# Changing a minibinder against D-alanyl-D-alanine dipeptidase

The target is D-alanyl-D-alanine dipeptidase from Alcaligenaceae.

Target sequence: MSSPLVVITEQTHGVKIELAYATENNFTGKLIYKHATCVLHQDAEVCLKKAVEHAKRAGLTIVIYDAYRPGKAQQKLWDFLPDDHYVTPPEKGSAHTRGVAIDLGLIDQHGNVLDMGTGFDDMTNLSHTDNADLPPHIVQNRAILLGIMLHAGFKEIKYEWWHYQLPNAFDYPLLDSDLVEVV

Starting binder: MKSKEELERELERLEREYEEAVARGDEKEAAKRFRQAIFVLVEMVKQGDEDALDALLAAAKELQKNSRSQQ

Structure prediction before any mutation:
């Protein structure tokens, strides 16, 4: 049975891939993915391609921190931090496990990651997308990402400046694929 | 939900207020108006405004021309 999931590579999509859960440098402190294999539902891939074209017009490169997250990985995150303010309960199912969410930032033409005020997975209020009290250059950088992703067909969420998903994310079924192998 | 015309008027007002604050050296007020203008631009992009997207991308491109030593 064919899967709606598509492998995303730096070469094929013109992105940088830095999957946090394929390293120990994430909020759990543990390796979650065996390999840095980036995967998206084909419908989200269409929108990602549009976002890449917008970024390219501005001399920017998209850096991907996470994308499809298997249910087993979602369970590991929940087991580490069982708090639905921070981690979607496995039984509800994350938009990441539906293949239609992506965590990302931007890299400028000099190779520098744009300063977003907090790092990926910083769970504080400073990471909230609509935070208006941040320094002007941070607000501008977040707005550049917002403009790129919203016009490409994604939707932001309130709590995480890095997280974007399809507007109808929860109409998509939870996917079960070994394309992303869990430790 | 504000109309496109309302957002455009609000953006023009914020830009004028920003310029006035800069001219008098009021850095806190200038920063406030700048942030407010940015959120208006984002709302315009949500409504499909191509010129608002172009403005954000142009700003990003300009920032990169002046960077390298600004890390």

All structures here are computed, and every statement about binding is a prediction drawn from those models rather than a measurement.

## The end of helix 3

The first mutant makes L63→H and Q64→T. Binder L63 rests against target Q140, while Q64 lies against target D108 and Q109 and makes hydrogen bonds to the backbone of A58 and Q109. Its own backbone bonds to target H110.

This is a poorer predicted binder than the start. H63 only grazes the target, and T64 keeps just the contact with target Q109. Threonine is probably too short to reach glutamine's partners, though histidine may share the blame.

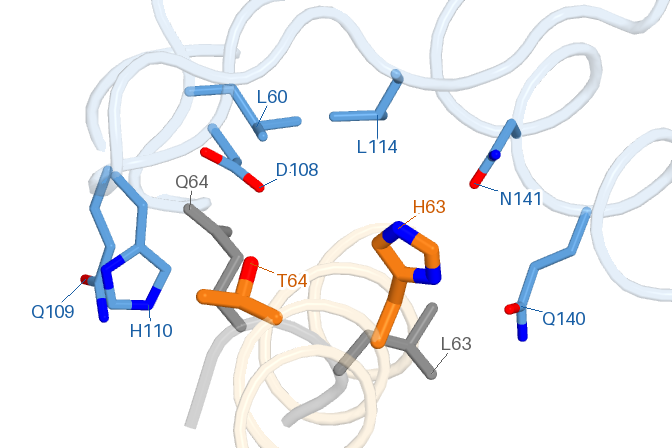
Binder Q64→T and L63→H near target Q109, H110 and Q140, with old side chains in gray, new ones in orange and target residues in blue. Only one of the repeated predictions is pictured each time, with dashes for its possible hydrogen bonds; the text counts only contacts that most of the models share.

Returning to the start, the next mutant combines Q64→N with A31→L and L53→I. Binder A31 touches target P136, and L53 sits against target H54, G147 and H151. The combination is expected to reduce affinity sharply. No reliable bound arrangement emerges, so there are no new contacts to inspect. Asparagine keeps the amide but is a carbon shorter, which may leave it out of reach of the target backbone.

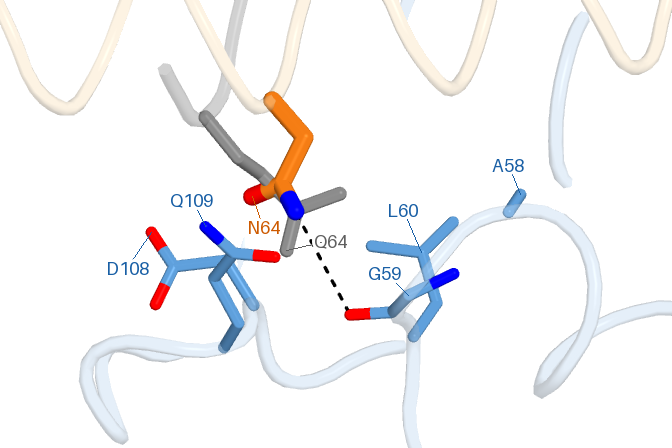
Binder Q64→N beside target A58, D108 and Q109.

## Helices 2 and 3 around target P136 and Q140

Next come S3→T and R35→K. Binder S3 has no lasting contact with the target, whereas R35, in helix 2, touches target V139 and hydrogen-bonds to the backbone of A132.

The pair is predicted to stabilize the complex, and both changes carry forward in the best design so far. K35 keeps arginine's contacts and adds target P136 and a hydrogen bond to the L134 backbone, while binder A31 eases away from P136. Since T3 still makes no steady contact, lysine is the likelier contributor, perhaps because its compact charged tip fits the loop's carbonyls better.

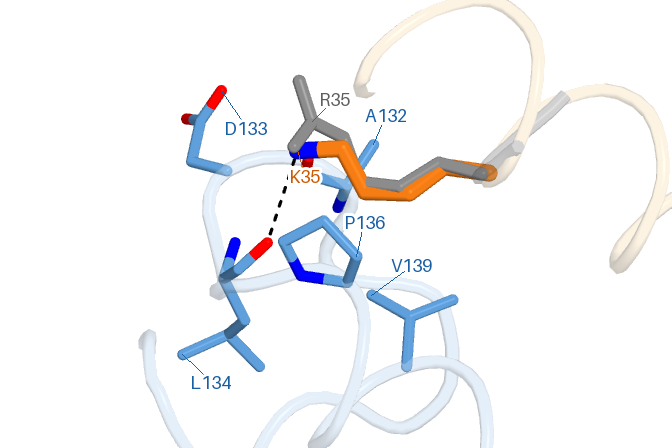
Binder R35→K with target A132, L134, P136 and V139.

On that background, a mutant tries A31→V, A60→G and L63→F. The old residues respectively graze target P136, rest on I144 and touch Q140. The result is a much poorer predicted binder. V31 and F63 both meet target P136, and F63 also contacts H137 and Q140, but G60 hardly reaches I144. Binder I38, F39 and L57 also lose some packing, despite new polar contacts elsewhere. Glycine may weaken helix 3, or the larger side chains may shift the binder.

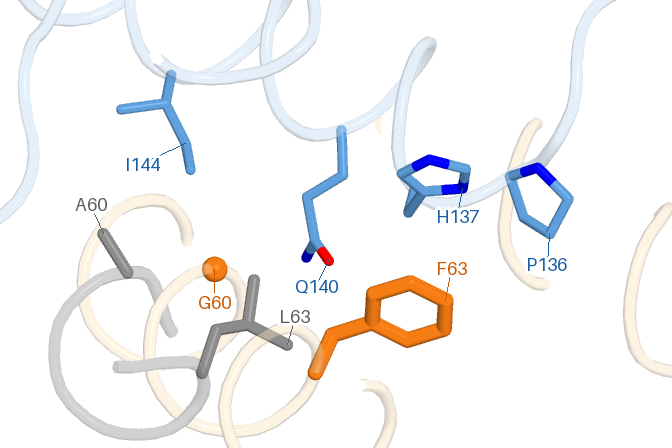
Binder L63→F and A60→G near target P136, Q140 and I144, with the old binder laid onto the new pose.

## Helix 3 along target A58, Q109 and I144

K61→A and Q64→V alter a binder lysine that leans on target A58 and the glutamine that bonds to that residue's backbone. Together they are predicted to destabilize the complex severely. A61 barely reaches target A58, V64 touches only Q109, and binder L63 loses its hold on target Q140. A likely cause is that valine's side chain cannot form hydrogen bonds.

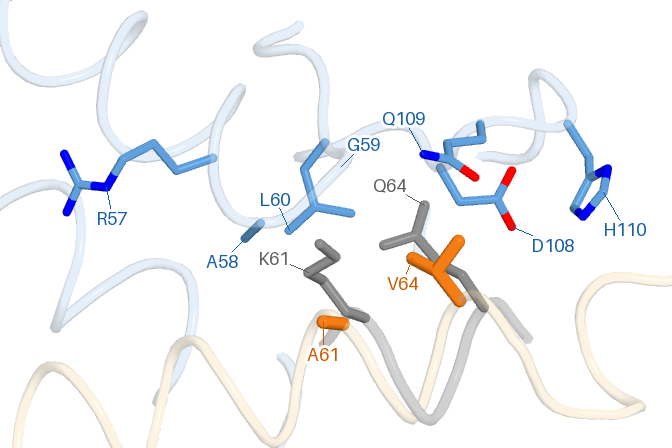
Binder Q64→V and K61→A beside target A58, D108 and Q109.

Another mutant joins Q64→L to F34→Y and A60→Y. Binder F34 lies on target P136 and Q140, and A60 on target I144. These changes are expected to reduce affinity greatly. Y34 gains a hydrogen bond to target Q140 and Y60 still meets I144, but L64 has no steady partner, and binder L57 and R68 part from target I148 and H110, respectively. A ring at position 60 may wedge the helix away, compounding the loss of the amide.

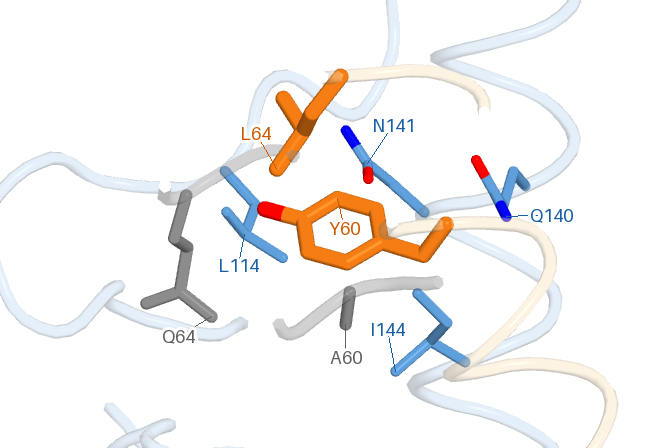
Binder A60→Y and Q64→L near target L114, N141 and I144, with the old binder superimposed on the new pose.

F39→W is then paired with Q64→R. Binder F39, in helix 2, covers target D130, A132 and V139. This mutant is a poorer predicted binder than the best design so far. W39 trades target A132 for L146. R64 hydrogen-bonds to target Q109 and the A58 backbone and touches G59, but gives up D108 and H110. Arginine seems to replace glutamine's polar network only in part.

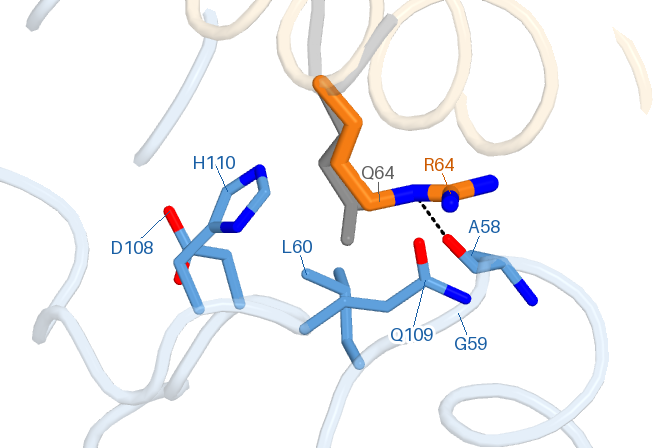
Binder Q64→R among target A58, G59, D108 and Q109.

The next set is F34→G, A60→L and S67→A, at binder positions that respectively contact target P136 and Q140, rest on I144 and brush H110. It is predicted to destabilize the complex heavily, and the binder cannot be placed with confidence. Losing the aromatic ring and crowding position 60 are both plausible causes.

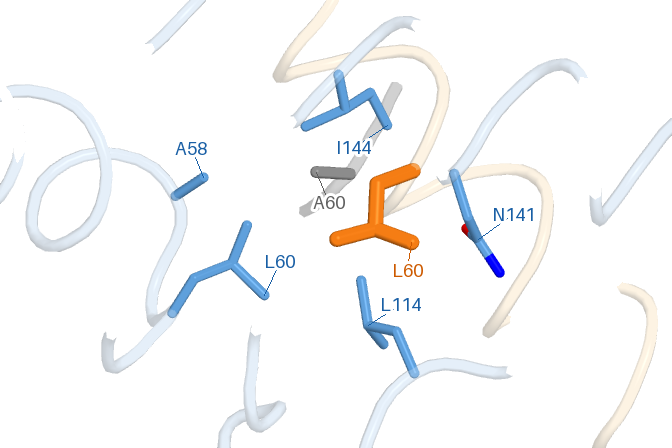
Binder A60→L near target A58, L60 and I144.

## Helix 3 across target H54, I148 and H151

L57→K comes with K65→R. Binder L57 nestles among target R57, A58 and I148, while K65 only skims Q109. The pair is expected to reduce affinity by a wide margin. Without a trustworthy pose the reason is a guess, but lysine would put a positive charge on a partly nonpolar patch beside a target arginine.

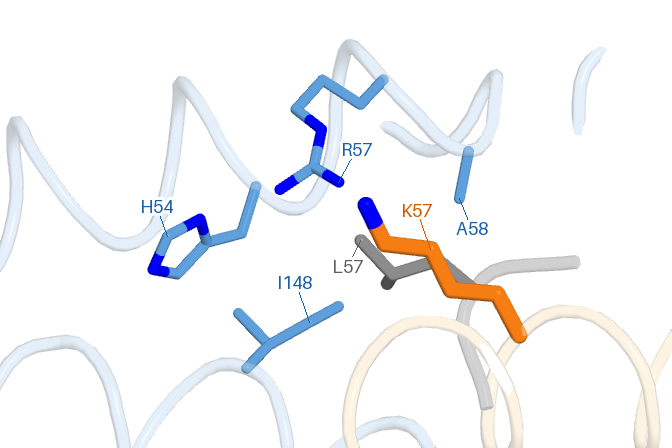
Binder L57→K near target H54, R57, A58 and I148, with the mutant laid onto the earlier design's pose.

The following mutant carries E50→G, L53→M and R68→K. Binder E50 touches and hydrogen-bonds to target H151, L53 lies across H54, G147 and H151, and R68 rests on H110. It is a far poorer predicted binder. M53 keeps leucine's partners and adds target I148, but G50 loses the hydrogen bond and K68 has no stable contact. Those losses, along with glycine's flexibility, probably outweigh the added packing.

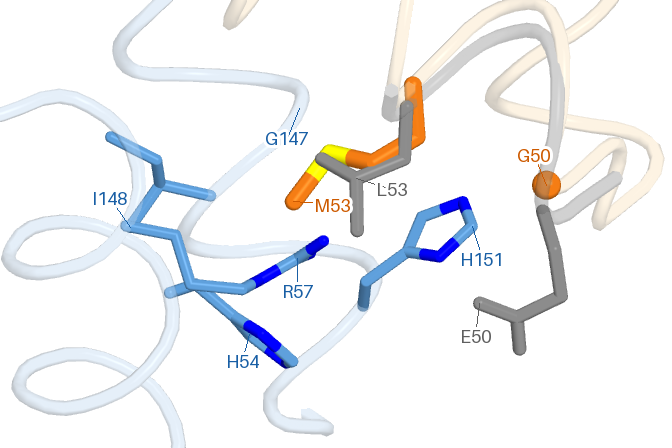
Binder L53→M and E50→G with target H54, G147, I148 and H151.

K28→E, D49→S and E50→D are tried together next. Of the old binder residues, only E50 engages the target steadily, at H151. The changes are expected to enhance affinity, and all three join the best design so far. D50 keeps the hydrogen bond without glutamate's packing, S49 just brushes target H151, and E28 finds no regular partner. These contacts do not explain the gain.

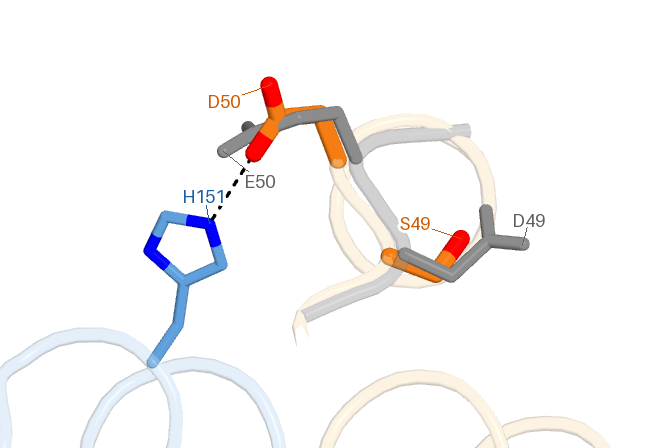
Binder E50→D and D49→S beside target H151.

From there, a mutant makes A31→K, K46→R and L57→E. Binder A31 grazes target P136, K46 touches L150 and forms a salt bridge with E156, and L57 now contacts H54 as well as R57, A58 and I148. This set is predicted to destabilize the complex. K31 settles on target P136 and R46 keeps lysine's partners. E57 hydrogen-bonds to target H54 and retains A58, but leaves R57 and I148, suggesting that a polar bond does not repay leucine's lost packing.

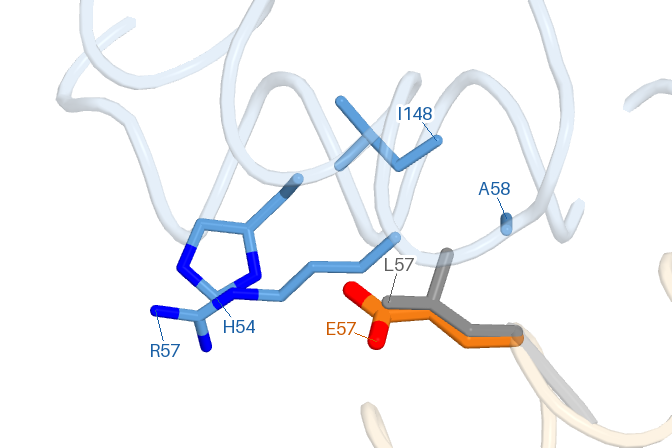
Binder L57→E with target H54, R57, A58 and I148.

L57→R and Q64→M change that same leucine and the glutamine linking the backbones of target A58 and Q109. The outcome is a much poorer predicted binder, with no dependable bound model. Arginine may be repelled by target R57, and methionine, though similar to glutamine in length, lacks its hydrogen-bond donor.

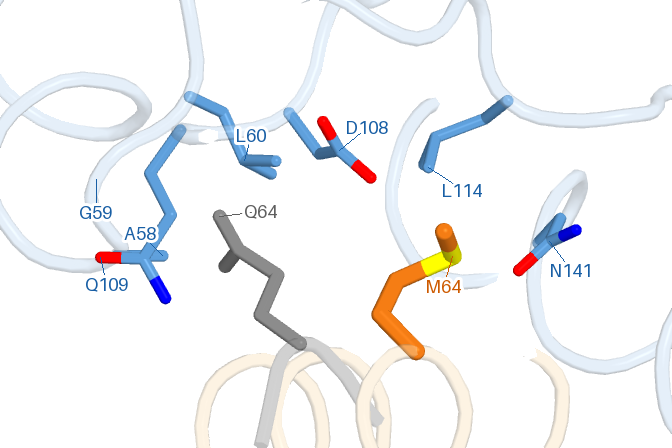
Binder Q64→M near target A58, D108 and Q109, with the mutant placed on the earlier design's pose.

## The shared face of helices 2 and 3

F39→A and Q64→V alter the binder ring that covers target D130, A132 and V139 and the amide beside target Q109. They are expected to reduce affinity steeply. A39 makes no lasting contact and V64 again touches only target Q109, so the binder probably loosens at separate sites on both helices.

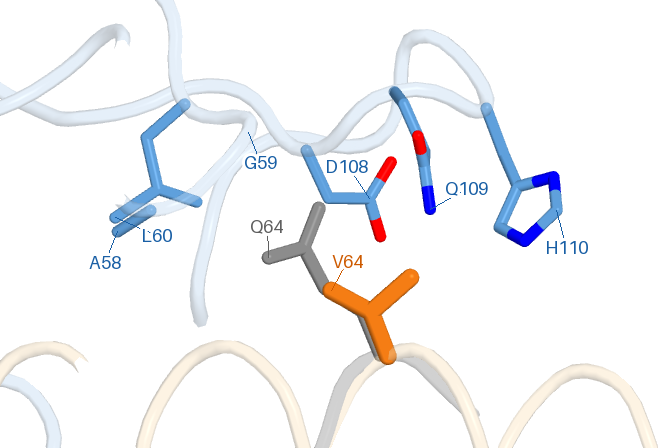
Binder Q64→V beside target A58, D108, Q109 and H110.

Another mutant brings L56→K, A59→P and R68→Q. Binder L56 sits on target A143, A59 skims Q140, and the backbone of R68 now bonds to target N112. This is predicted to destabilize the complex greatly, and its pose is uncertain. Proline could disrupt the middle of helix 3, while lysine would bring a charge against a nonpolar spot.

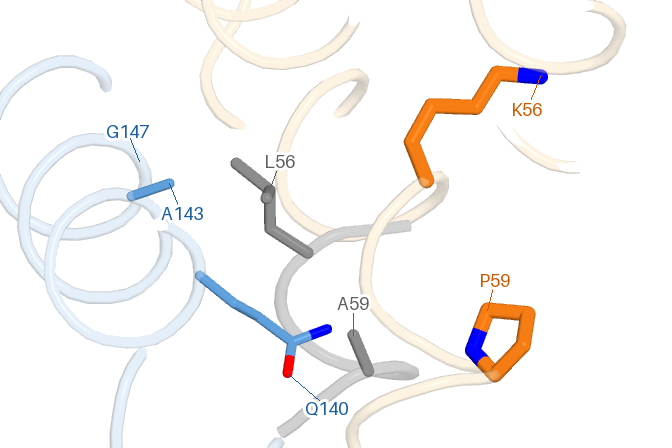
Binder L56→K and A59→P near target Q140, A143 and G147, with the mutant overlaid on the earlier design's pose.

A31→V, K35→F and L57→Y change the binder alanine near target P136, the lysine bonded to the A132 and L134 backbones, and the leucine against A58 and I148. This mutant is a far poorer predicted binder, and no convincing placement is found. Phenylalanine cannot supply lysine's hydrogen bonds, and tyrosine may be too bulky for leucine's site.

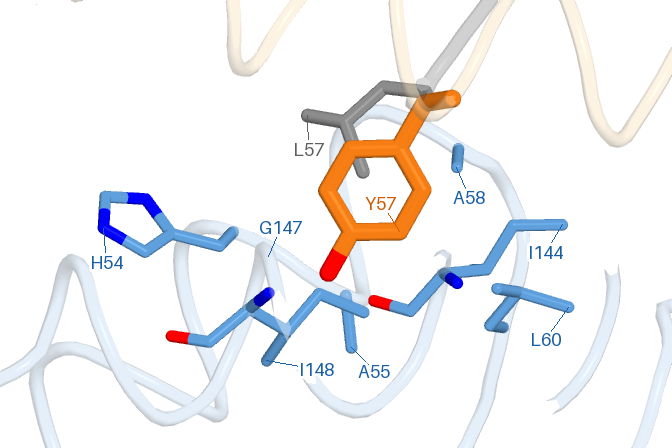
Binder L57→Y near target H54, A58, I144 and I148, with the mutant laid onto the earlier design's pose.

## The whole interface

The best design overall carries S3→T, K28→E, R35→K, D49→S and E50→D. It is a much better predicted binder than the start, with a confidently modelled interface.

Final binder: MKTKEELERELERLEREYEEAVARGDEEEAAKRFKQAIFVLVEMVKQGSDDALDALLAAAKELQKNSRSQQ

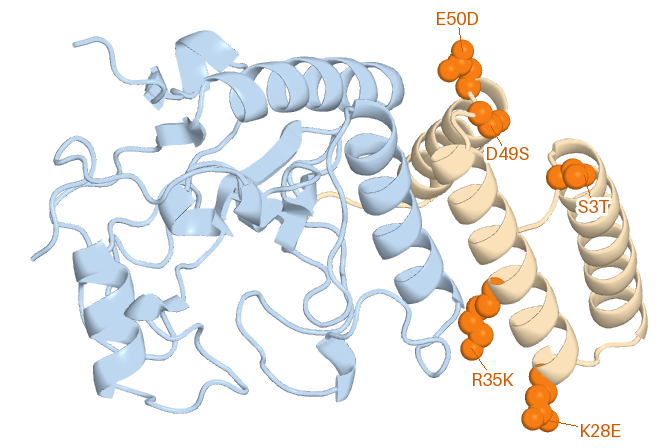
The final complex, with the target in pale blue, the binder in pale orange and side chains that differ from the start as orange spheres.

The predictions favor a nonpolar face shared by two binder helices. On helix 2, aromatic F34 and F39 join I38, V42 and V45 to cover target residues including P136, V139, A143 and L146. On helix 3, L53, L56 and L57 meet target H54, A143 and I148, and the small A60 sits on I144.

Around that face they favor well-placed polar groups: lysine at binder position 35 for the backbone of target A132 and L134, aspartate at 50 for H151, and glutamine at 64 for the backbone of A58 and Q109. Binder K46 and D54 add salt bridges to target E156 and R57.

They disfavor replacing binder Q64, putting charge or a large ring at 57, enlarging A60, stripping the rings from 34 or 39, and introducing glycine or proline into the contacting helices. Every mutant combines changes, so none of these preferences is isolated; the best supported are those that recur, namely keeping Q64, L57 and A60.